Mutating a nanobody against a ubiquinol-cytochrome c chaperone domain

The target is a ubiquinol-cytochrome c chaperone domain-containing protein from Alphaproteobacteria, or possibly one domain of it. The site is mostly helical and mixes hydrophobic side chains with acidic and basic ones.

Target sequence: MPWSLKPLADLLPWGGPWGSGAPQADDLYDAIMAQARLPIYYQRLGVPDTLNGRFVMLSLHLFAVLHRLKEAGGQDAAKTRTAPQTMARATAQALSDRFAADMETVLREIGTGDLAVPKKVRKLVAQGASLLEGYERAVAAGGDALEVAIADALPLDASPARAASAQLTPYMSQVLQDLSAQPLEAICKGRIRFPELSSA

Starting nanobody (VHH, 117 residues): QVQLVESGGGLVQPGGSLRLSCAASRSVSSFFYVGWYRQAPGKERESVASHFRRRPPEYADSVKGRFTISRDNAKNTVYLQMNSLKPEDTAVYYCTTEPGLFSPFSWGQGTQVTVSS

Predicted starting complex, target first:
């Protein structure tokens, strides 16, 4: 099974003592968020500038980085790990924790009552994990599968979703390729590079 | 939801300085993102300066070392200090914010900056 947000969450309790124990993972997560919120997606590429559209854009960029960290992290069943493999796995766990914390922040910002927050956070995290698993299967399948998965994730009717996905997919394919070529240590420190998006 | 009003633009000679202000209808200390964009006639709107969460401010290469973004929580205002102005800086300048983590962008109406002799 490919590495995903959900299996990482199952290995560690949410809200545990590691929430701020990887300051470099905080920088990485904020770099991911900064890229996922670029105006061009919402102004030019057809992604709705809504909570759900922003959730999808975050899920895509988080997927790309977690996918790269999975490549570096070694097998789940391994008895021993190198220092880089340990760093990759710790970074992925910290990103998952930051994602869950931000889902709580979003829910509180929109006025979710204190008693409802834990259930709704679990729902958003599960929804995020489901999207990431779908993207992972699509990358493994090749062909048009990623374009289909992105179109299915977007909060749009079928025709505009396909149009937006057709523009996003070449960009996301380039993100995946560029991350594969970048040094693991730089990525884990939050010094990642994303492809430049040109105005049409 | 959030209303933004820019001020402080005007005509200035090359080498001069201006400070743009962006008054917000809600507390600027809570904003996840604040930014300044500019648009010259016939060109697309481009990012000039931005500040997201706890990251250091980021600047376009063309303005690094000359422009500074800041917030003043007491005055509920975001600033763009522009020094060593050049004719190429002539544009309408827009303030923008994302007040919450997944909030849509809010934009001001813009303020004209003209740099000429």
């Amino acid at each position: 099974m490919p590495w995903s947000l959900k299996p990482l969450a199952d290995l560690l309790p949410w809200g545990g003592p590691w929430g701020s124990g990887a300051p470099q993972a905080d920088d990485l997560y904020d770099a991911i968020m900064a890229q996922a919120r670029l105006p061009i997606y919402y102004q030019r590429l057809g992604v709705p500038d809504t909570l759900n559209g922003r959730f999808v854009m975050l899920s895509l960029h988080l997927f790309a980085v977690l996918h790269r960290l999975k490549e570096a992290g070694g097998q789940d069943a391994a008895k021993t790990r190198t220092a880089p493999q340990t760093m990759a796995r710790a970074t992925a766990q910290a990103l998952s924790d930051r994602f869950a914390a931000d889902m709580e922040t979003v829910l509180r910002e929109i006025g979710t009552g204190d008693l409802a927050v834990p259930k709704k956070v679990r729902k958003l995290v599960a929804q995020g994990a489901s999207l990431l698993e779908g993207y992972e299967r699509a990358v493994a399948a090749g062909g048009d599968a990623l374009e289909v998965a992105i179109a299915d994730a977007l909060p749009l009717d079928a025709s505009p979703a396909r149009a937006a996905s057709a523009q996003l997919t070449p960009y996301m394919s380039q993100v995946l390729q560029d991350l594969s070529a970048q040094p693991l240590e730089a990525i884990c420190k939050g010094r990642i590079r994303f492809p430049e998006l040109s105005s049409a | 939801q959030v209303q933004l009003v820019e001020s402080g633009g005007g005509l200035v000679q090359p080498g001069g300085s201006l400070r743009l202000s962006c008054a917000a209808s809600r507390s600027v200390s809570s904003f996840f993102y604040v930014g300044w964009y500019r648009q010259a006639p016939g060109k697309e709107r481009e990012s000039v300066a931005s500040h997201f969460r706890r990251r250091p401010p980021e600047y376009a290469d063309s303005v690094k070392g000359r422009f500074t973004i800041s917030r003043d929580n007491a005055k509920n205002t975001v600033y763009l200090q522009m020094n060593s102005l050049k004719p190429e800086d002539t544009a309408v300048y827009y303030c923008t914010t994302e007040p919450g983590l997944f909030s849509p962008f809010s934009w001001g109406q813009g303020t004209q900056v003209t740099v000429s002799s």

Numbering runs sequentially along each chain rather than following an antibody scheme. All structures and binding effects here are computed from predicted interfaces, not measured. Each variant is made from, and compared with, the best design so far, called the template.

Predicted binding strength for the F32L/F102S variant is lower than for the template. In CDR3, F102 sits among target M33, L51, R54, F55, L58, M103 and V106. Serine hydrogen-bonds to target E109 but gives up that largely hydrophobic packing. This is the likelier cause, since F32 in CDR1 only grazes the target, although the two mutations are not separated.

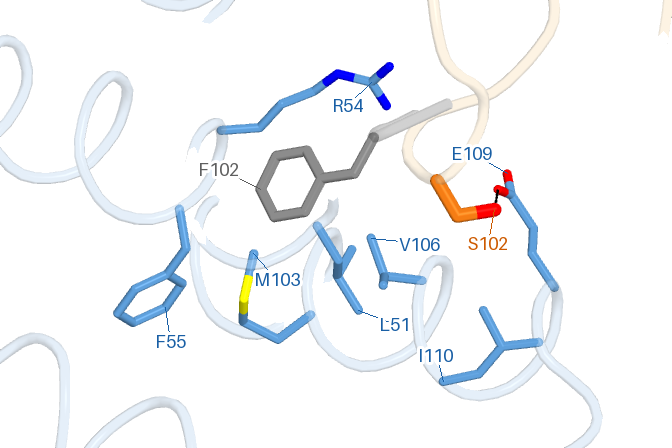
F102S, with the old side chain gray, the new one orange, and target residues including L51, F55, V106 and E109 blue. Throughout, dashed lines are the polar contacts of just the one model drawn; the discussion ignores those that don't recur across predictions.

The F52Q/G100H/P104N variant's modelled grip is far looser than before. In the template, F52 in CDR2 lies against target M33, A34 and R37, while in CDR3 G100 brushes target E109 and P104 rests on target D49. The variant cannot be placed reliably, so no single mutation can be blamed.

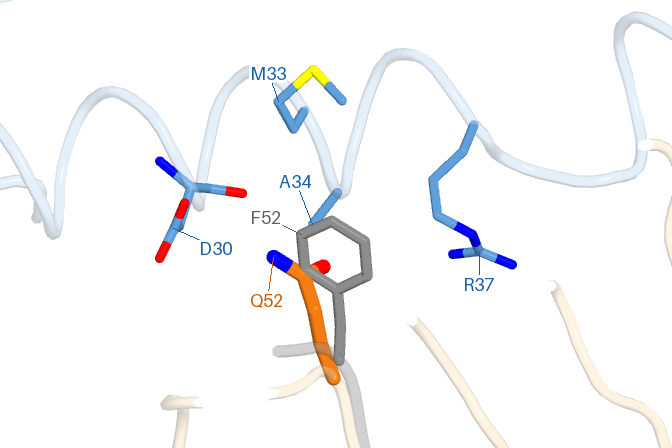
F52Q laid onto the template's pose, near target D30, M33, A34 and R37.

For P104Q alone, the prediction is that binding worsens sharply. No dependable pose shows what replaces the contact with target D49. Proline restricts the backbone, so it may help hold CDR3 in shape in this template.

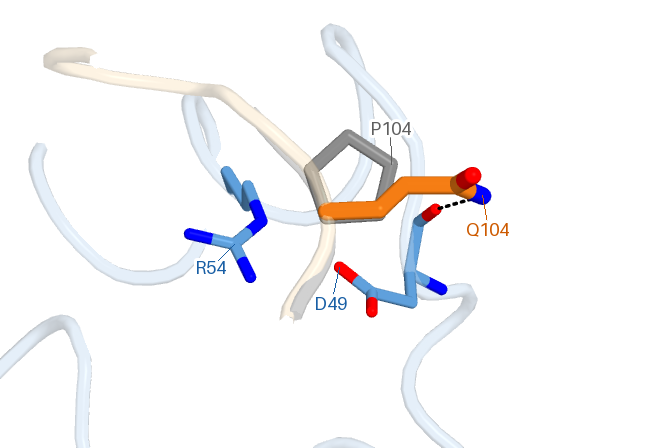
P104Q beside target D49 and R54.

Computed binding with F102P worsens greatly, and the binding geometry becomes uncertain. Proline removes both the aromatic ring and a backbone NH. Together with the serine variant, this suggests that the pocket around target L51, F55 and V106 needs a large hydrophobic occupant.

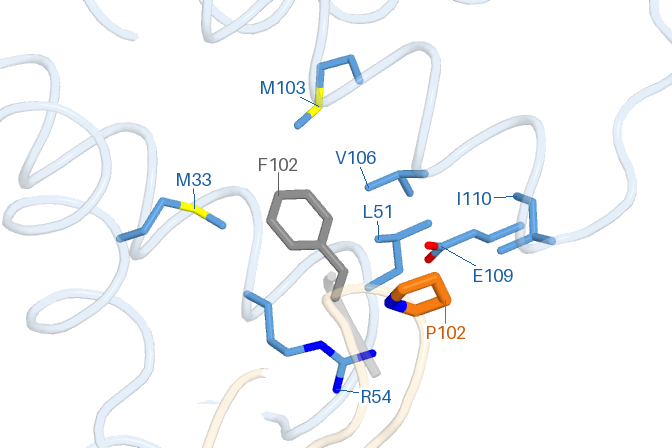
F102P with target M33, L51, R54, M103 and V106.

Next to the template, the L101R variant is predicted to bind worse. This CDR3 leucine touches target M33, D102 and V106. Arginine forms salt bridges with target D102 and E109, but leaves M33 and approaches the positive target R98, while binder R53 loses its salt bridge to target D30. The new ion pairs apparently do not cover those costs.

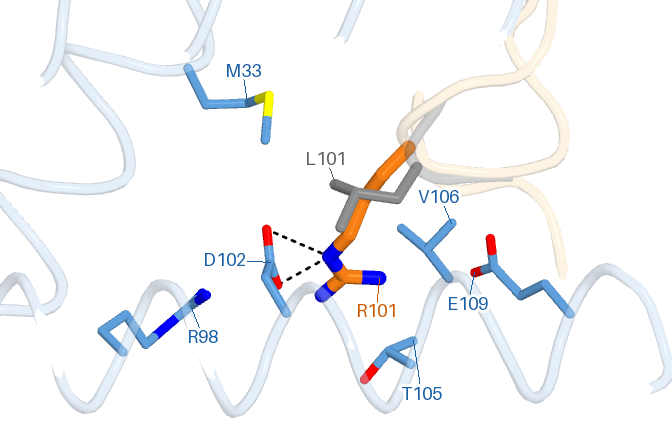
L101R among target M33, R98, D102, V106 and E109.

Binding strength for the P104H variant is computed to be far lower than for the template. Histidine cannot constrain the backbone as proline does, which fits the loop-shape idea, but there is no trustworthy pose to check it against.

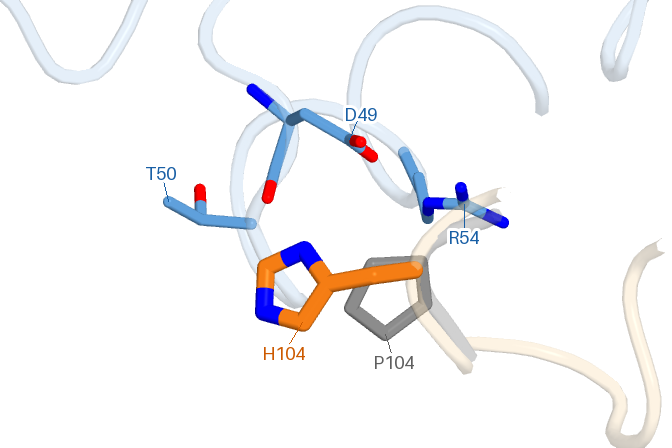
P104H near target D49, T50 and R54.

The P104Y variant's predicted hold on the target is much looser than before. Tyrosine offers more surface for packing near target D49, yet the complex is again poorly defined. A larger ring seems no substitute for proline in this template.

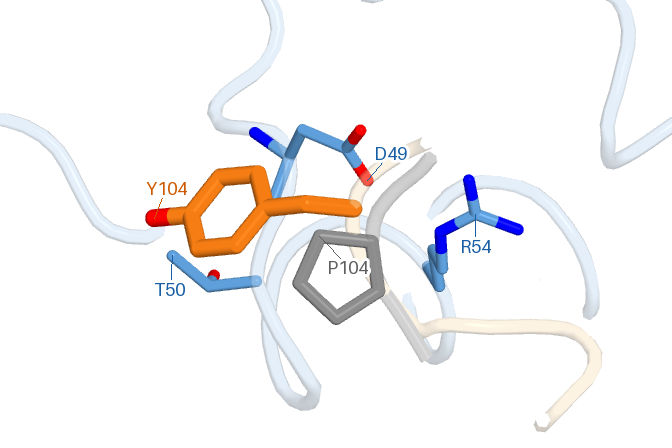
P104Y overlaid on the template's pose, with target D49, T50 and R54.

When Y33D/G100R is introduced, modelled binding falls steeply. Y33 in CDR1 had leaned on target R37, and G100 lay near target E109. The new charges look complementary on paper, but no convincing pose emerges. Losing either the aromatic ring or glycine's flexibility could be responsible.

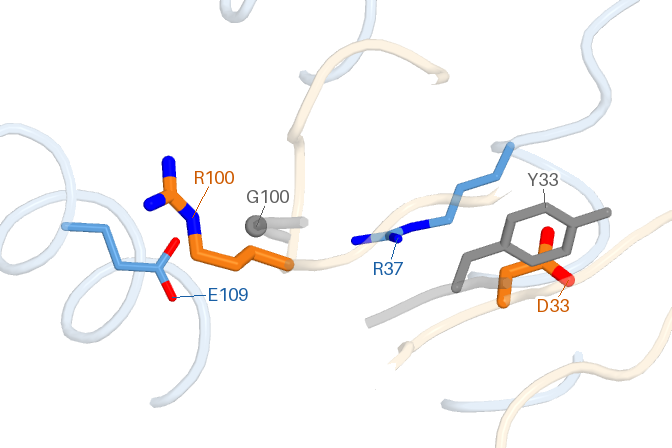
Y33D/G100R with target R37 and E109.

Predicted binding with E98F improves. The CDR3 glutamate formed salt bridges with target R37 and R54, whereas phenylalanine simply lies against R37. Elsewhere, binder L101 picks up target Y29, and binder Y33 and F52 let go of R37. Burying a carboxylate means stripping away its water, and those salt bridges may not have repaid the cost. E98F is carried forward.

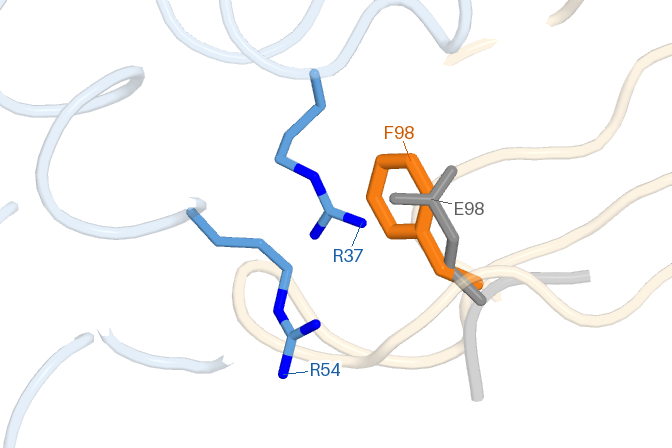
E98F beside target R37 and R54.

Compared with that template, the R53K/T96V variant is expected to bind better. R53 in CDR2 paired with target D30 but sat near target R98, and lysine keeps neither the attraction nor the repulsion. Position 96 in CDR3 makes no stable contact before or after. Binder Y33 now reaches target P39 and binder F52 reaches target L38, so the gain may come from a shift in seating. Both mutations join the template.

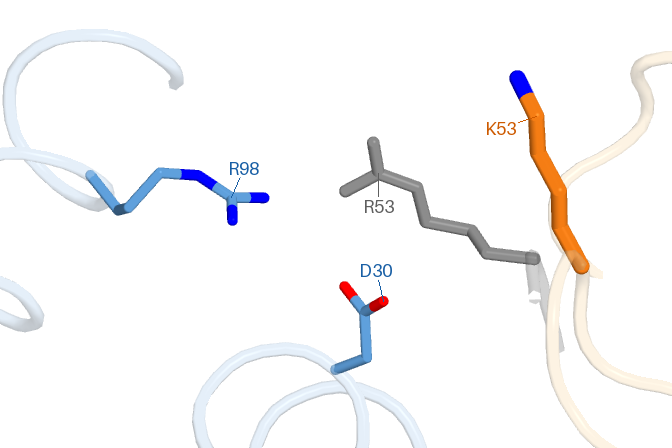
R53K with target D30 and R98.

Computed binding strength for the F32Y/L101K/P104Q variant is higher than for the template. Y32 trades packing against target M33 for a hydrogen bond to the backbone of target A34. K101 adds a salt bridge to target D102 and, unlike the earlier arginine, stays on target M33, though it too is near target R98. Q104 only skims target D49 and R54, where proline had rested on R54.

P104Q alone was very damaging in the starting design, so either the altered interface tolerates it or its companions outweigh it. All three mutations are kept.

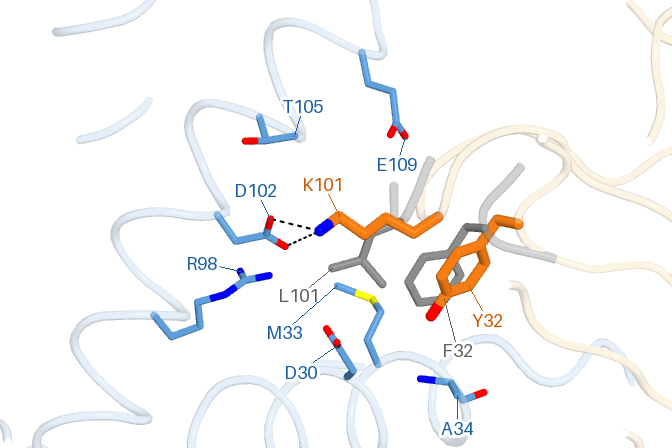
F32Y/L101K with target M33, A34, R98 and D102.

The F98N variant's modelled grip is about as tight as before. Asparagine hardly reaches target R37, which phenylalanine covered, and binder F52 picks up that contact. The earlier gain at this position therefore probably owes more to removing glutamate than to adding a ring. The template keeps F98.

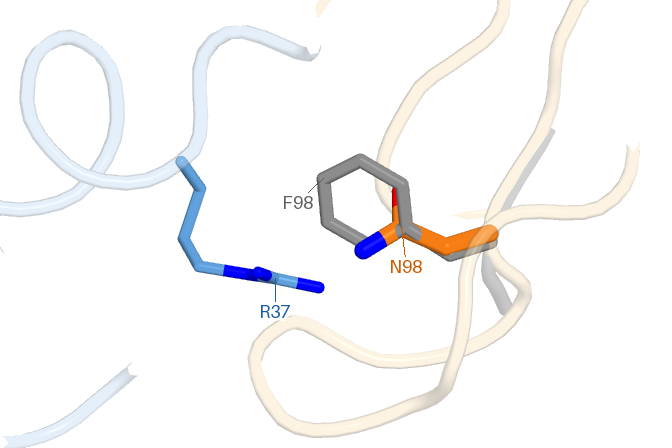
F98N next to target R37.

For K53R/P57I/F105T, the prediction is that binding holds. Neither CDR2 position, 53 or 57, engages the target steadily before or after. F105 in CDR3 spreads over target R37, P39, Y42 and D49. Threonine gives up that packing but keeps the backbone hydrogen bond to D49 and adds one from its side chain, which may compensate. The template is unchanged.

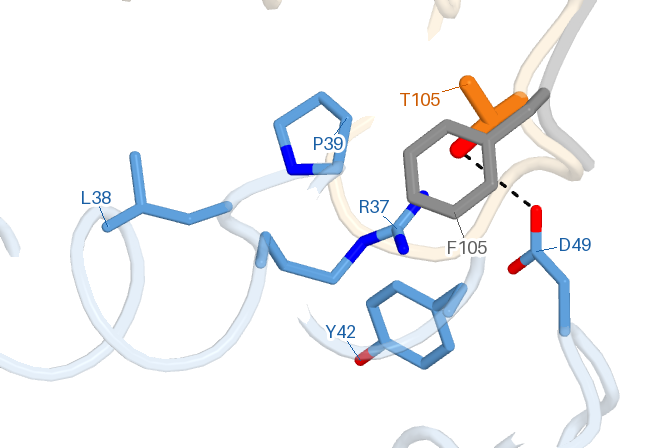
F105T among target R37, P39, Y42 and D49.

Computed binding with just P57I/F105T holds. T105 makes the same exchange at target D49, and I57 remains out of steady contact. Since the result is similar with lysine or arginine at binder position 53, that choice seems to matter little here. Neither mutation is adopted.

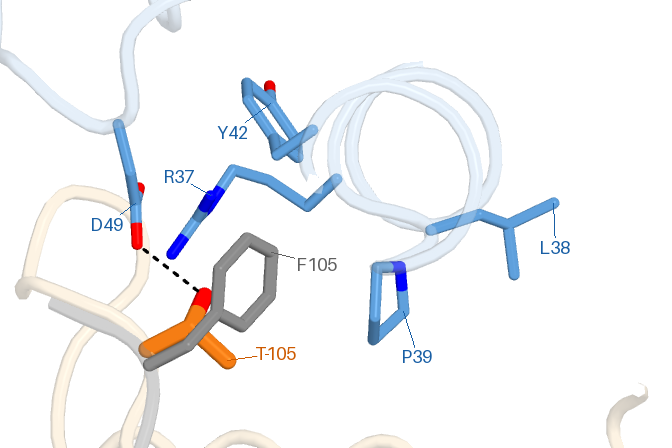
F105T with target R37, L38, P39, Y42 and D49.

Against the template, the Y33V/G100M variant is predicted to bind far worse. It shrinks the side chain resting on target P39 and enlarges the one near target E109, and no reliable pose results. Every variant replacing G100 has fared badly, but always with other mutations, so a need for glycine remains an inference.

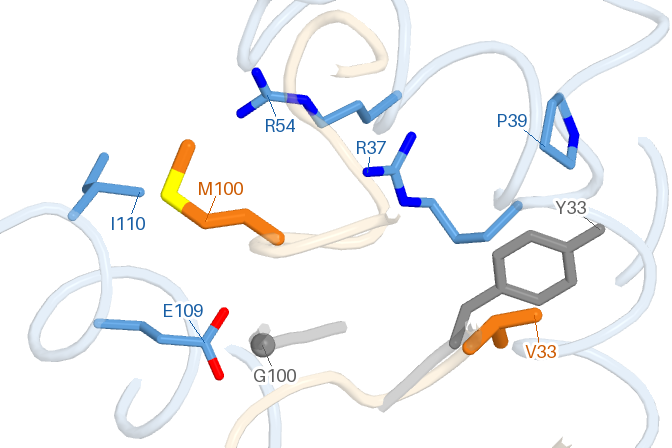
Y33V/G100M laid onto the template's pose, with target R37, P39, R54 and E109.

Modelled binding strength for the F52L variant is far lower than for the template. Leucine keeps target A34 but loses target L38. Binder R55 also slips off A34, and binder F102 loses its backbone hydrogen bond to target E109. Hydrophobicity alone seems insufficient, and the ring's reach may help seat both loops.

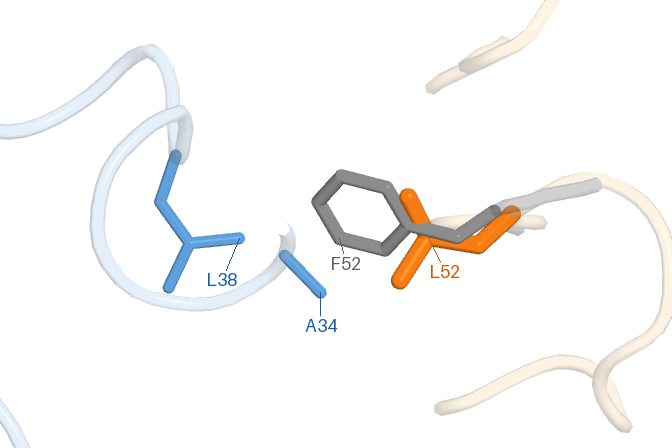
F52L beside target A34 and L38.

The Y32M variant's predicted grip is looser than before. Methionine has no hydroxyl to offer the backbone of target A34 and finds no lasting contact of its own. Binder F52 also leaves target L38, and binder F102 loses target F55, suggesting that the tyrosine helps position the wider interface. Y32 stays.

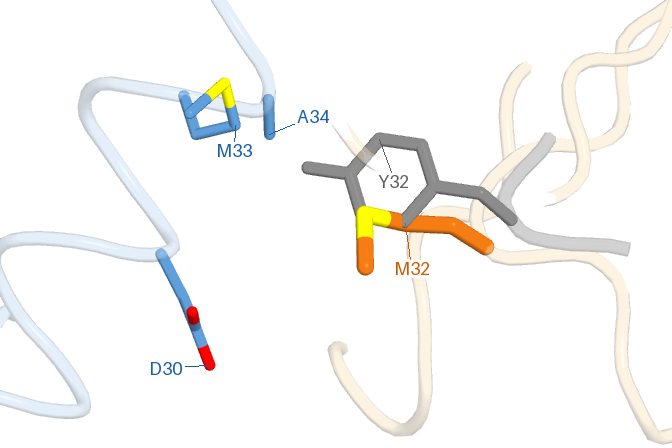
Y32M near target D30, M33 and A34.

The best design overall is F32Y/R53K/T96V/E98F/L101K/P104Q. It is predicted to bind far better than the starting nanobody, with a confidently modelled interface.

Final sequence: QVQLVESGGGLVQPGGSLRLSCAASRSVSSFYYVGWYRQAPGKERESVASHFKRRPPEYADSVKGRFTISRDNAKNTVYLQMNSLKPEDTAVYYCVTFPGKFSQFSWGQGTQVTVSS

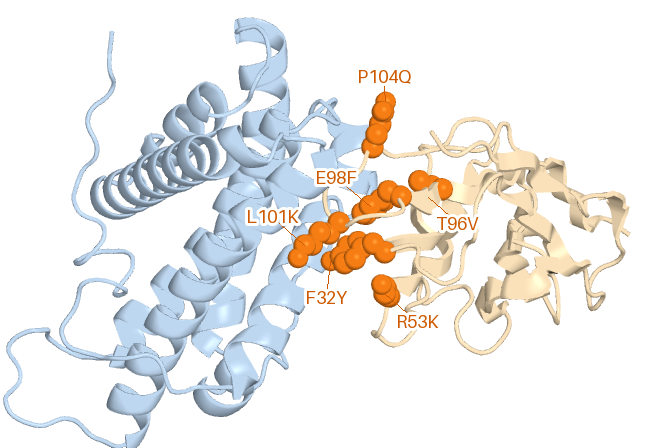
The final complex, with the target pale blue, the binder pale orange, and side chains that differ from the start as orange spheres.

The predictions favor a binder with phenylalanine at 102 filling the pocket formed by target M33, L51, F55, L58 and V106, and another at 52 spanning target A34 and L38. They favor tyrosine at 32 for its hydrogen bond and an uncharged residue at 98 beside target R37. Lysine at 101 fits between target M33 and D102, although its contribution is not isolated, and 105 accepts either aromatic packing or a threonine hydrogen-bonded to target D49. Binder Y33 and V96 rest on target P39 in the final model, while framework Y37, E44, R45 and W107, none of them varied, cover target P39, I40, Q43 and R44.

The same predictions argue against small residues at binder position 102, leucine at 52, methionine at 32, glutamate at 98 and arginine at 101. Y33 and G100 are safest left alone, and replacing P104 is risky outside the combination that tolerated it. On this charged surface, they favor preserving close packing over adding salt bridges at its expense.